# Substitutions in a nanobody against a Bacteroidota hydrolase domain

The target is a 3-keto-disaccharide hydrolase domain-containing protein from Bacteroidota.

Target sequence: MNNIKLSIALLLVAFSPAIAQQKSKLVPENRTISALKEKAGVHLSAAEGSGIAWVKDVTFTNGTIEIDLRGKNVKQGSFIGVAFHGISKDDCEAVYFRPFNFVATDSLASMHMVQYVQDTLYGWERLRDEHPGVYENKLATPPDPNNWFHVKVVVEGTSIKAYVNNTLCLSVTSLNKKNTGKLGLWVGNGSDGDFANLKIKHN

Starting nanobody, numbered sequentially along the chain: EVQLVESGGGLVQTGDSLRLSCAASGSIFSIASRAWFRQAPGKQRELVARVSSTGTIYYADFAKVRFTISRDTAKQTVYLQMSSLRPEDTAVYYCAVETDVVRYWGQGTQVTVSS

Modelled complex:
């Protein structure tokens, strides 16, 4: 009898609260944060430069980040993702998406749907020049660029894997010297974006 | 189509300063990366400085102290302020506009630094 109860308890996965729905639990850097009306989540405003809403009082090392993202089909105007192991927007890792490329018919643009960066040393331009095809990828089944899509980022040591709607889309080795730091909701230069249902599993 | 026009090159003496300008025209996104590259005779084209599409600035090691990249987003213009020029800075300087699909190049402007 007691062993059955312990087995049931071991099936419970510890999740952090859904912090992205609560504006007071986020610390903005170069963005204004507002609550979404129709879904538990937040909107980050558009501004010059990248922007991040950092999750207050969370230090992330290894684990799983799950979140729903919504960008828009505006060419070169929608960059949305997650940042981790962060000190600031200028010292972090990020996995982000280019929703406007989810519908690209051009063969080059279609290869640039998901991106890893380590700011500021390894931006997408440097990574494409020095390691073409390694830190970016297409999606096998691209979502609608104007609708919500589910993202999972799994971080284990130097291994970073990203999934869209449960399909692996990116697998890279971290370029960051640190393996711990802040976790945040990330938007690129000029971009706004919507975020919902953040779940963090620490390992 | 994007067109890029560099200006400000020329012949100068060791120790002089120059300011290069690159005006972009055509349909470009305000968030495109802007960069300066240079190519000396017999050498590969190398990055000098970049303002990333994410807003971050990067300098090559040789440029960190003496060169400054800046942009005027309203004018779609990027600048390279070069100070304390040396003969080894002699090169054709190219500006670039970089999107996730393509890199556009200017025709280049010659910088020649005499001793």
């Amino acid at each position: 009898m007691n062993n059955i109860k312990l087995s049931i308890a071991l099936l419970l996965v510890a999740f952090s609260p859904a912090i992205a729905q609560q504006k007071s639990k986020l610390v903005p850097e170069n963005r204004t944060i507002s609550a979404l009306k129709e879904k538990a989540g937040v909107h980050l405003s558009a501004a010059e430069g990248s922007g991040i809403a950092w999750v207050k009082d969370v230090t992330f090392t290894n684990g799983t980040i799950e979140i729903d993202l919504r960008g828009k089909n505006v060419k070169q105007g929608s960059f949305i993702g997650v940042a981790f192991h962060g000190i600031s927007k200028d010292d972090c890792e990020a996995v982000y998406f280019r929703p406007f490329n989810f519908v690209a018919t051009d063969s080059l643009a279609s290869m640039h749907m998901v991106q890893y960066v380590q700011d500021t040393l390894y931006g997408w331009e440097r990574l494409r020049d020095e390691h073409p095809g390694v830190y970016e990828n297409k999606l096998a089944t691209p979502p609608d660029p104007n609708n919500w899509f589910h993202v999972k980022v799994v971080v284990e040591g130097t291994s970073i894997k990203a999934y869209v709607n449960n399909t692996l889309c990116l697998s890279v080795t971290s370029l960051n010297k640190k393996n711990t730091g802040k976790l945040g909701l990330w938007v690129g230069n000029g971009s706004d974006g919507d975020f919902a249902n953040l779940k963090i599993k620490h390992n | 189509e994007v067109q890029l026009v560099e200006s400000g090159g020329g012949l100068v003496q060791t120790g002089d300063s120059l300011r290069l300008s690159c005006a972009a025209s055509g349909s470009i996104f305000s968030i495109a990366s802007r960069a300066w590259f240079r190519q000396a005779p017999g050498k590969q084209r190398e990055l000098v400085a970049r303002v990333s599409s994410t807003g971050t600035i990067y300098y090559a090691d040789f440029a960190k102290v003496r060169f400054t990249i800046s942009r005027d987003t309203a004018k779609q213009t990027v600048y390279l302020q070069m100070s304390s020029l040396r003969p080894e800075d002699t090169a054709v300087y190219y500006c670039a506009v970089e999107t996730d699909v393509v890199r556009y190049w200017g025709q280049g402007t010659q910088v020649t630094v005499s001793s």

All structures and binding outcomes here are computed predictions, not experimental measurements.

## S33N

S33N, in the binder's CDR1, is predicted to be harmful. The serine lies against target E125 and hydrogen-bonds to it, whereas the asparagine variant cannot be placed reliably on the target. Asparagine can also donate hydrogen bonds, so its greater length or different geometry may be the problem. S33 stays.

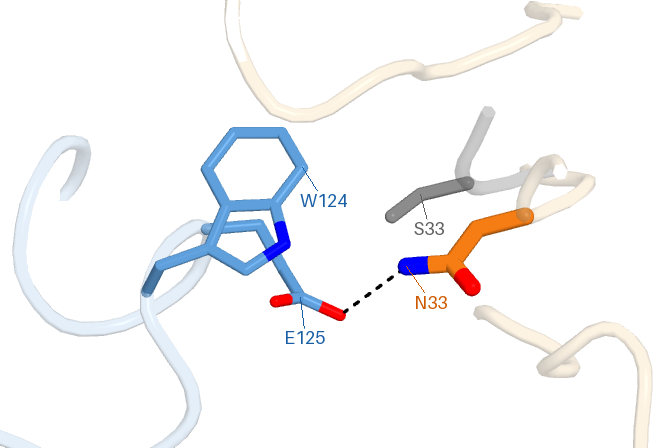
S33N beside target W124 and E125, with the old side chain gray, the new one orange and target residues blue. Dashes in these pictures mark polar contacts in a single prediction; the text counts only contacts that most of the models share.

## D100L

The CDR3 substitution D100L ranks far lower than the starting design. The aspartate hydrogen-bonds to target Q76 and N101 and rests against R98 and H112, while its backbone bonds to H112 and R128. With leucine, the binding arrangement becomes uncertain. A side chain unable to form hydrogen bonds probably suits these polar partners poorly.

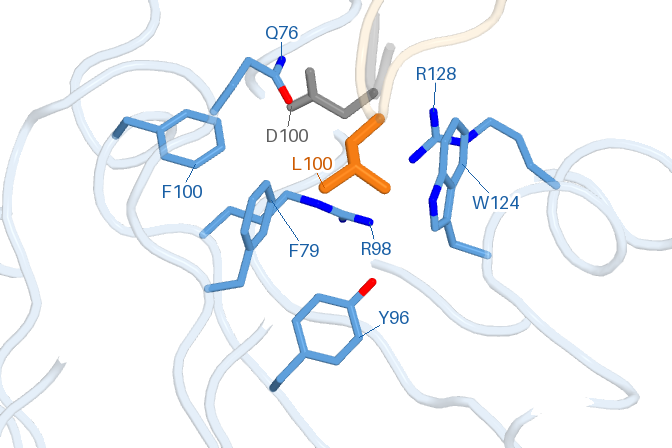
D100L among target Q76, F79, Y96, R98, F100, W124 and R128.

## S33Y

With S33Y, the nanobody is predicted to bind worse, and no dependable model of the complex emerges. Tyrosine retains a hydroxyl but carries it at the far end of a ring, probably too far out to reproduce serine's bond to target E125.

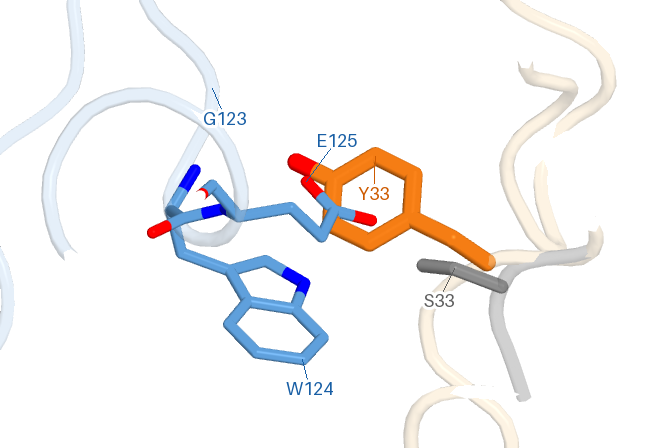
The S33Y variant overlaid on the earlier design's pose, near target G123, W124 and E125.

## I31K

I31K, in CDR1, is predicted to be neutral. The isoleucine contacts target Q76 and N189, while the lysine contacts N189 and G190. Lysine's flexible carbon chain may supply comparable packing against these target loops. With nothing gained, I31 is retained.

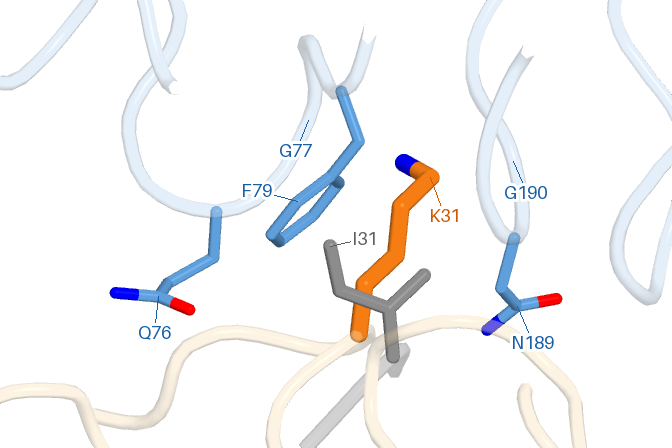
I31K with target Q76, G77, F79, N189 and G190.

## S30I

S30I ranks about level with the starting design and is not adopted. Serine and isoleucine alike only graze target N189 from this CDR1 position, so the added hydrophobic surface appears to find little use. Elsewhere, binder S53 stops packing against target W124, at no evident cost.

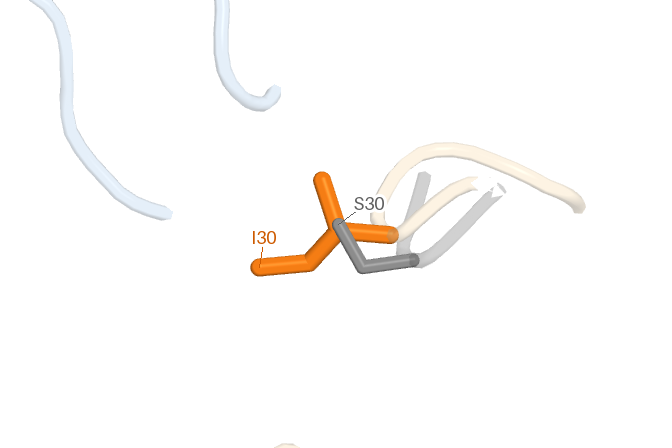
S30I, with no target residue near enough to be drawn.

## G55L

G55L, in CDR2, is predicted to be beneficial and becomes the best design so far. Glycine, which has no side chain, only brushes target N189. Leucine reaches across to lie against target E48, G49 and N189, plausibly filling unused space.

Its neighbors also adjust. Binder S53 gains a hydrogen bond to target E125 as S52 loses one, and binder T54 trades a backbone hydrogen bond with target S50 for packing against it. Binder Y58 comes to rest on target R126, and binder E98 is no longer close to the like-charged E125. The benefit may come from these shifts as well as from the leucine's own contacts.

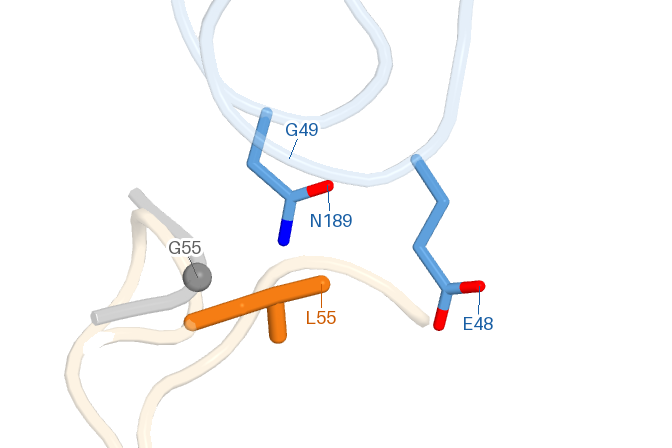
G55L next to target E48, G49 and N189.

## D100T

On the G55L background, D100T is predicted to be deleterious. Here the aspartate forms a salt bridge with target R98 alongside its hydrogen bonds to Q76 and N101. The threonine variant has no trustworthy placement. Polarity alone is apparently insufficient, perhaps because a short, branched side chain cannot reach the same partners.

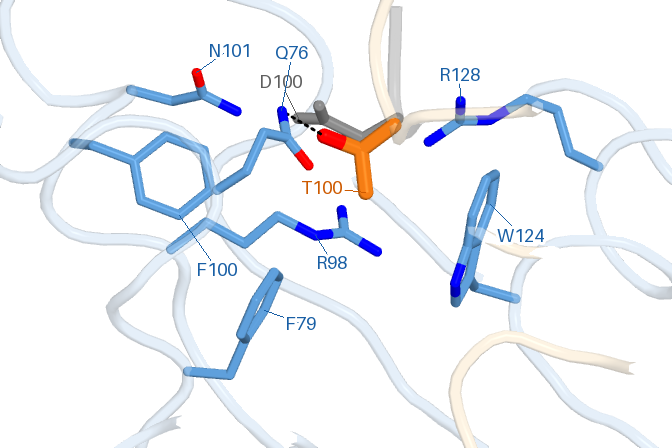
D100T among target Q76, F79, R98, F100, N101, W124 and R128.

## Y58V

Y58V is predicted to be harmless, though it offers no advantage. The CDR2 tyrosine leans on target R126, whereas valine makes only a glancing contact with T120. The ring's contact with the arginine therefore seems dispensable. The best design so far keeps Y58.

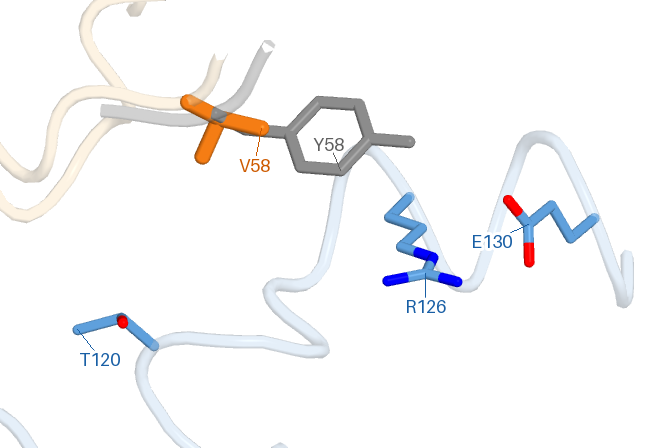
Y58V near target T120, R126 and E130.

## S33H

S33H ranks far lower than the best design so far, and its position on the target is unresolved. Histidine could in principle donate a hydrogen bond to target E125, but its ring needs much more room than serine. As with asparagine and tyrosine, a poor fit is the likely explanation.

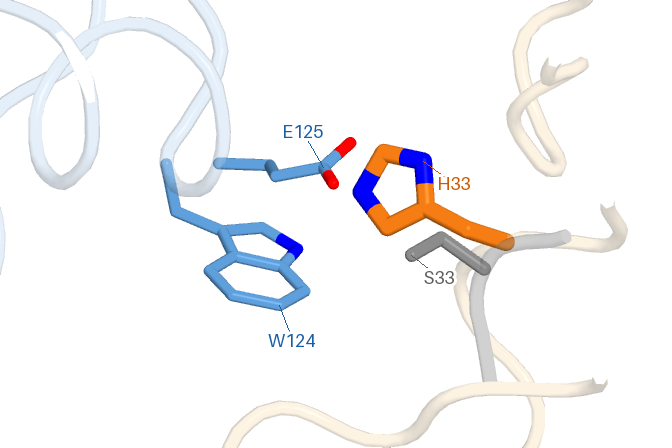
S33H beside target W124 and E125.

## F29I

F29I, in CDR1, leaves predicted binding essentially unchanged. The phenylalanine sits against target Q76, while the smaller isoleucine keeps no consistent contact with the target. This suggests that the ring contributes little in this design. The substitution is not carried forward.

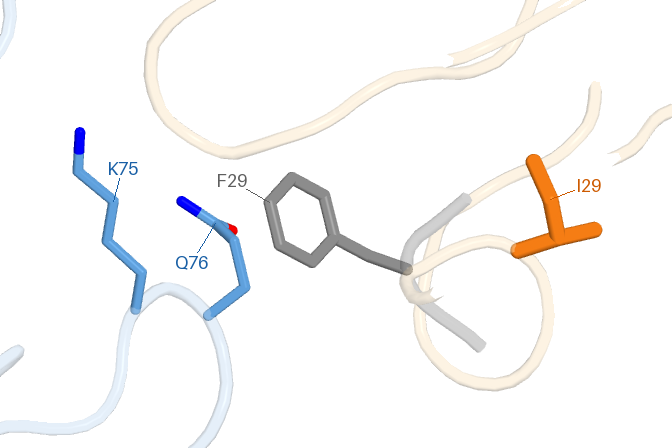
F29I near target K75 and Q76.

## S33T

S33T is predicted to be strongly deleterious. Threonine preserves the hydroxyl that serine offers to target E125 and adds only a methyl group, yet the complex is no longer modelled with confidence. Branching so near the backbone may crowd the site or turn the hydroxyl away. Every replacement tried here is larger than serine, which suggests tight geometry, although the penalty does not simply grow with size.

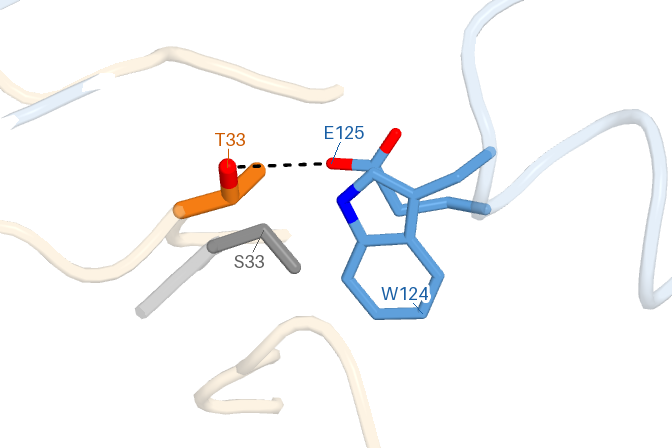
S33T beside target W124 and E125.

## T99D

The CDR3 substitution T99D is predicted to be helpful, and it joins G55L in the best design so far. Both threonine and aspartate make only marginal contact with target Q76, W124 and R128. Elsewhere, binder F29 gains contact with target K75. These contacts do not clearly explain the improvement. A negative charge near R128 may be favorable, or aspartate may better support the loop's shape.

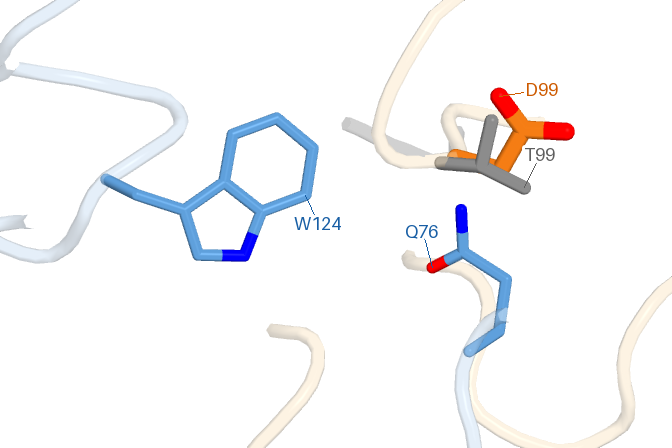
T99D with target Q76 and W124.

## Y58K

Y58K is predicted to bind far worse, and the model finds no convincing arrangement for it. The substitution puts a positive charge where tyrosine contacts the positively charged target R126. Since valine gives up that contact harmlessly, charge repulsion is a more plausible cause than the missing ring.

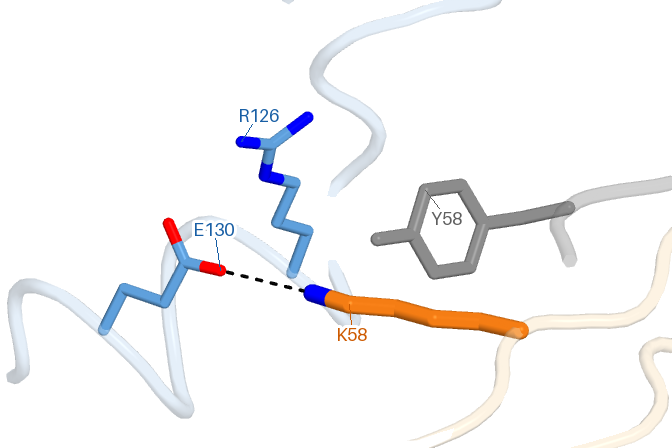
Y58K near target R126 and E130.

## S52Y

S52Y, in CDR2, is predicted to be very harmful. In the best design so far, the serine only skims target E125, but the tyrosine variant cannot be positioned with any certainty. A residue with little contact does not necessarily have free space around it, and the large ring may crowd either the target or the binder's own loops.

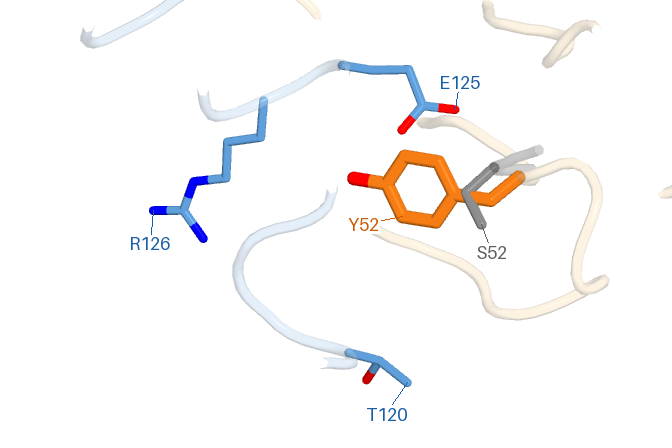
The S52Y variant overlaid on the earlier design's pose, near target T120, E125 and R126.

## D100H

D100H ranks far higher and is carried forward with G55L and T99D. Before the change, the aspartate forms salt bridges with target R98 and R128, hydrogen-bonds to N101 and lies against R98 and H112. Histidine gives up the salt bridges and instead nestles against target F79, R98 and W124, hydrogen-bonding to R98 and W124. The backbone keeps its bond to R128 and adds one to Q76.

A negative charge is thus not required here. Histidine's compact, polar ring plausibly serves both the aromatic and the hydrogen-bonding sides of this site, a combination that leucine and threonine cannot offer.

The other loops shift too. Binder S53 exchanges its hydrogen bonds with target W124 and E125 for one with N189, binder T54 meets target E48, and binder S33 no longer packs against E125.

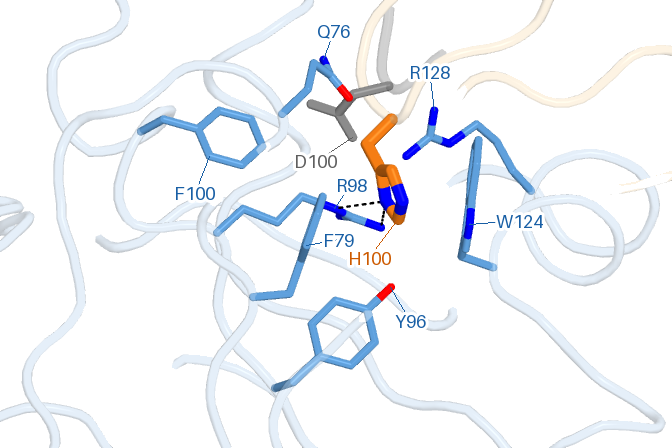
D100H among target Q76, F79, Y96, R98, F100, W124 and R128.

## E98R

E98R, in CDR3, is predicted to bind much worse than the best design so far. The binder's glutamate sits near the like-charged target D129, so reversing its charge might look attractive. The arginine does form salt bridges with target E125 and D129 and lies against W124 and E125, but it also approaches the positive R128.

Elsewhere, binder F29, S53 and T54 lose their contacts with target K75, N189 and E48, respectively. Binder T56 gains contact with target T120, and framework R71 forms a salt bridge with E48. Repulsion from R128 and this rearrangement may outweigh the added salt bridges. E98 stays.

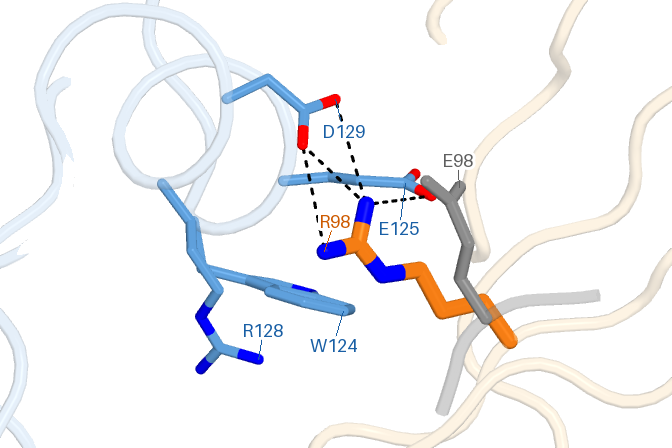
E98R with target W124, E125, R128 and D129.

## H100W

H100W is predicted to be severely deleterious, leaving no reliable bound arrangement. Tryptophan is aromatic and can donate a hydrogen bond, but it is much larger than histidine and lacks its acceptor nitrogen. It probably cannot fit among target F79, R98 and W124 while preserving the same bonds. H100 is retained.

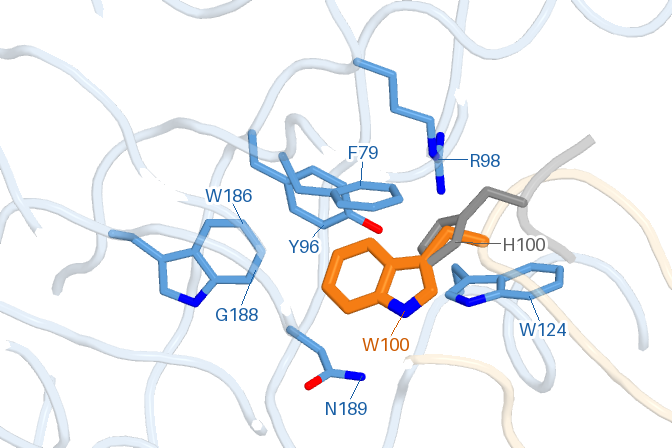
H100W among target F79, Y96, R98, W124, W186, G188 and N189.

## I31Y

I31Y ranks far lower and is not kept. Tyrosine maintains isoleucine's contact with target N189 but loses Q76. Binder D99, which hydrogen-bonds to Q76 in the best design so far, loses that bond, and binder T54 leaves target E48. Binder S53 switches from target N189 back to W124 and E125.

Lysine at position 31 also loses Q76 without a penalty, albeit in an earlier design. The likelier cause is therefore that the rigid ring disturbs the surrounding loops.

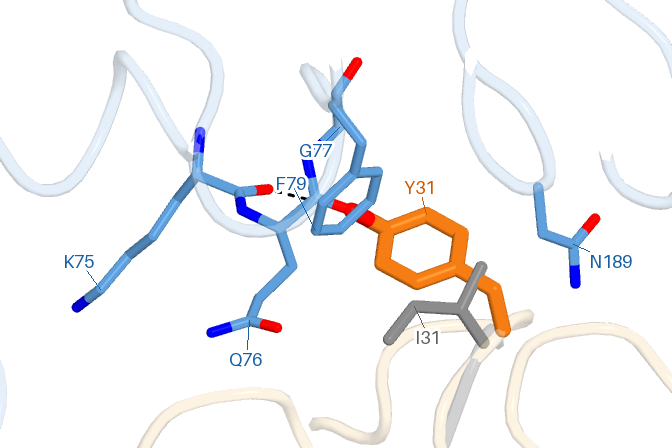
I31Y with target K75, Q76, G77, F79 and N189.

## The final design

The best design overall carries G55L, T99D and D100H. It is predicted to bind far better than the starting nanobody, and its interface is modelled with confidence.

Final sequence: EVQLVESGGGLVQTGDSLRLSCAASGSIFSIASRAWFRQAPGKQRELVARVSSTLTIYYADFAKVRFTISRDTAKQTVYLQMSSLRPEDTAVYYCAVEDHVVRYWGQGTQVTVSS

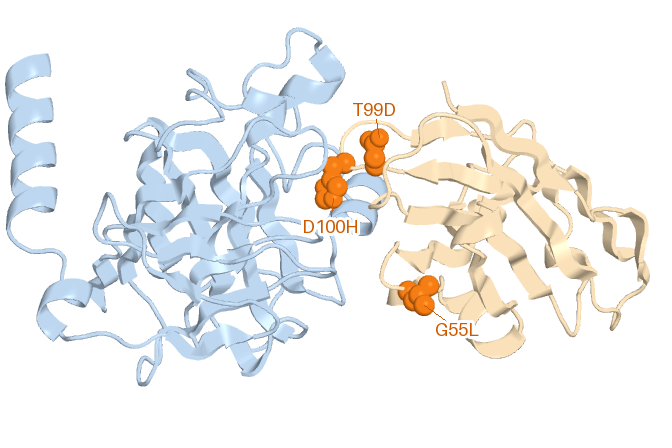
The whole final complex, with the target pale blue, the binder pale orange and the side chains that differ from the start as orange spheres.

## What this target wants from a binder

The predictions favor a compact, hydrogen-bonding ring at binder position 100, where histidine engages target F79, R98 and W124. Leucine, threonine and tryptophan all fare worse there. Aspartate is favored over threonine at position 99 and bonds to target Q76 in the final model. CDR3 also holds V101 against target L108 and A109 and pairs R103 with D129, though neither position was varied.

At binder position 33, the predictions favor serine, whose small hydroxyl side chain bonds to target E125. In CDR2 they favor keeping the small S52 and replacing G55 with leucine, although the leucine's direct contacts are not evident in the final model. Binder S53 and T54 meet target N189 and E48, while R50 contacts E125 and forms a salt bridge with D129.

Binder positions 29, 30, 31 and 58 each tolerate a substitution, but within limits. The predictions argue against tyrosine at 31 or 52, against lysine at 58 near target R126, and against arginine at 98, even though it creates new salt bridges. Overall, they favor side chains whose size and hydrogen-bond geometry fit the site over added bulk or charge.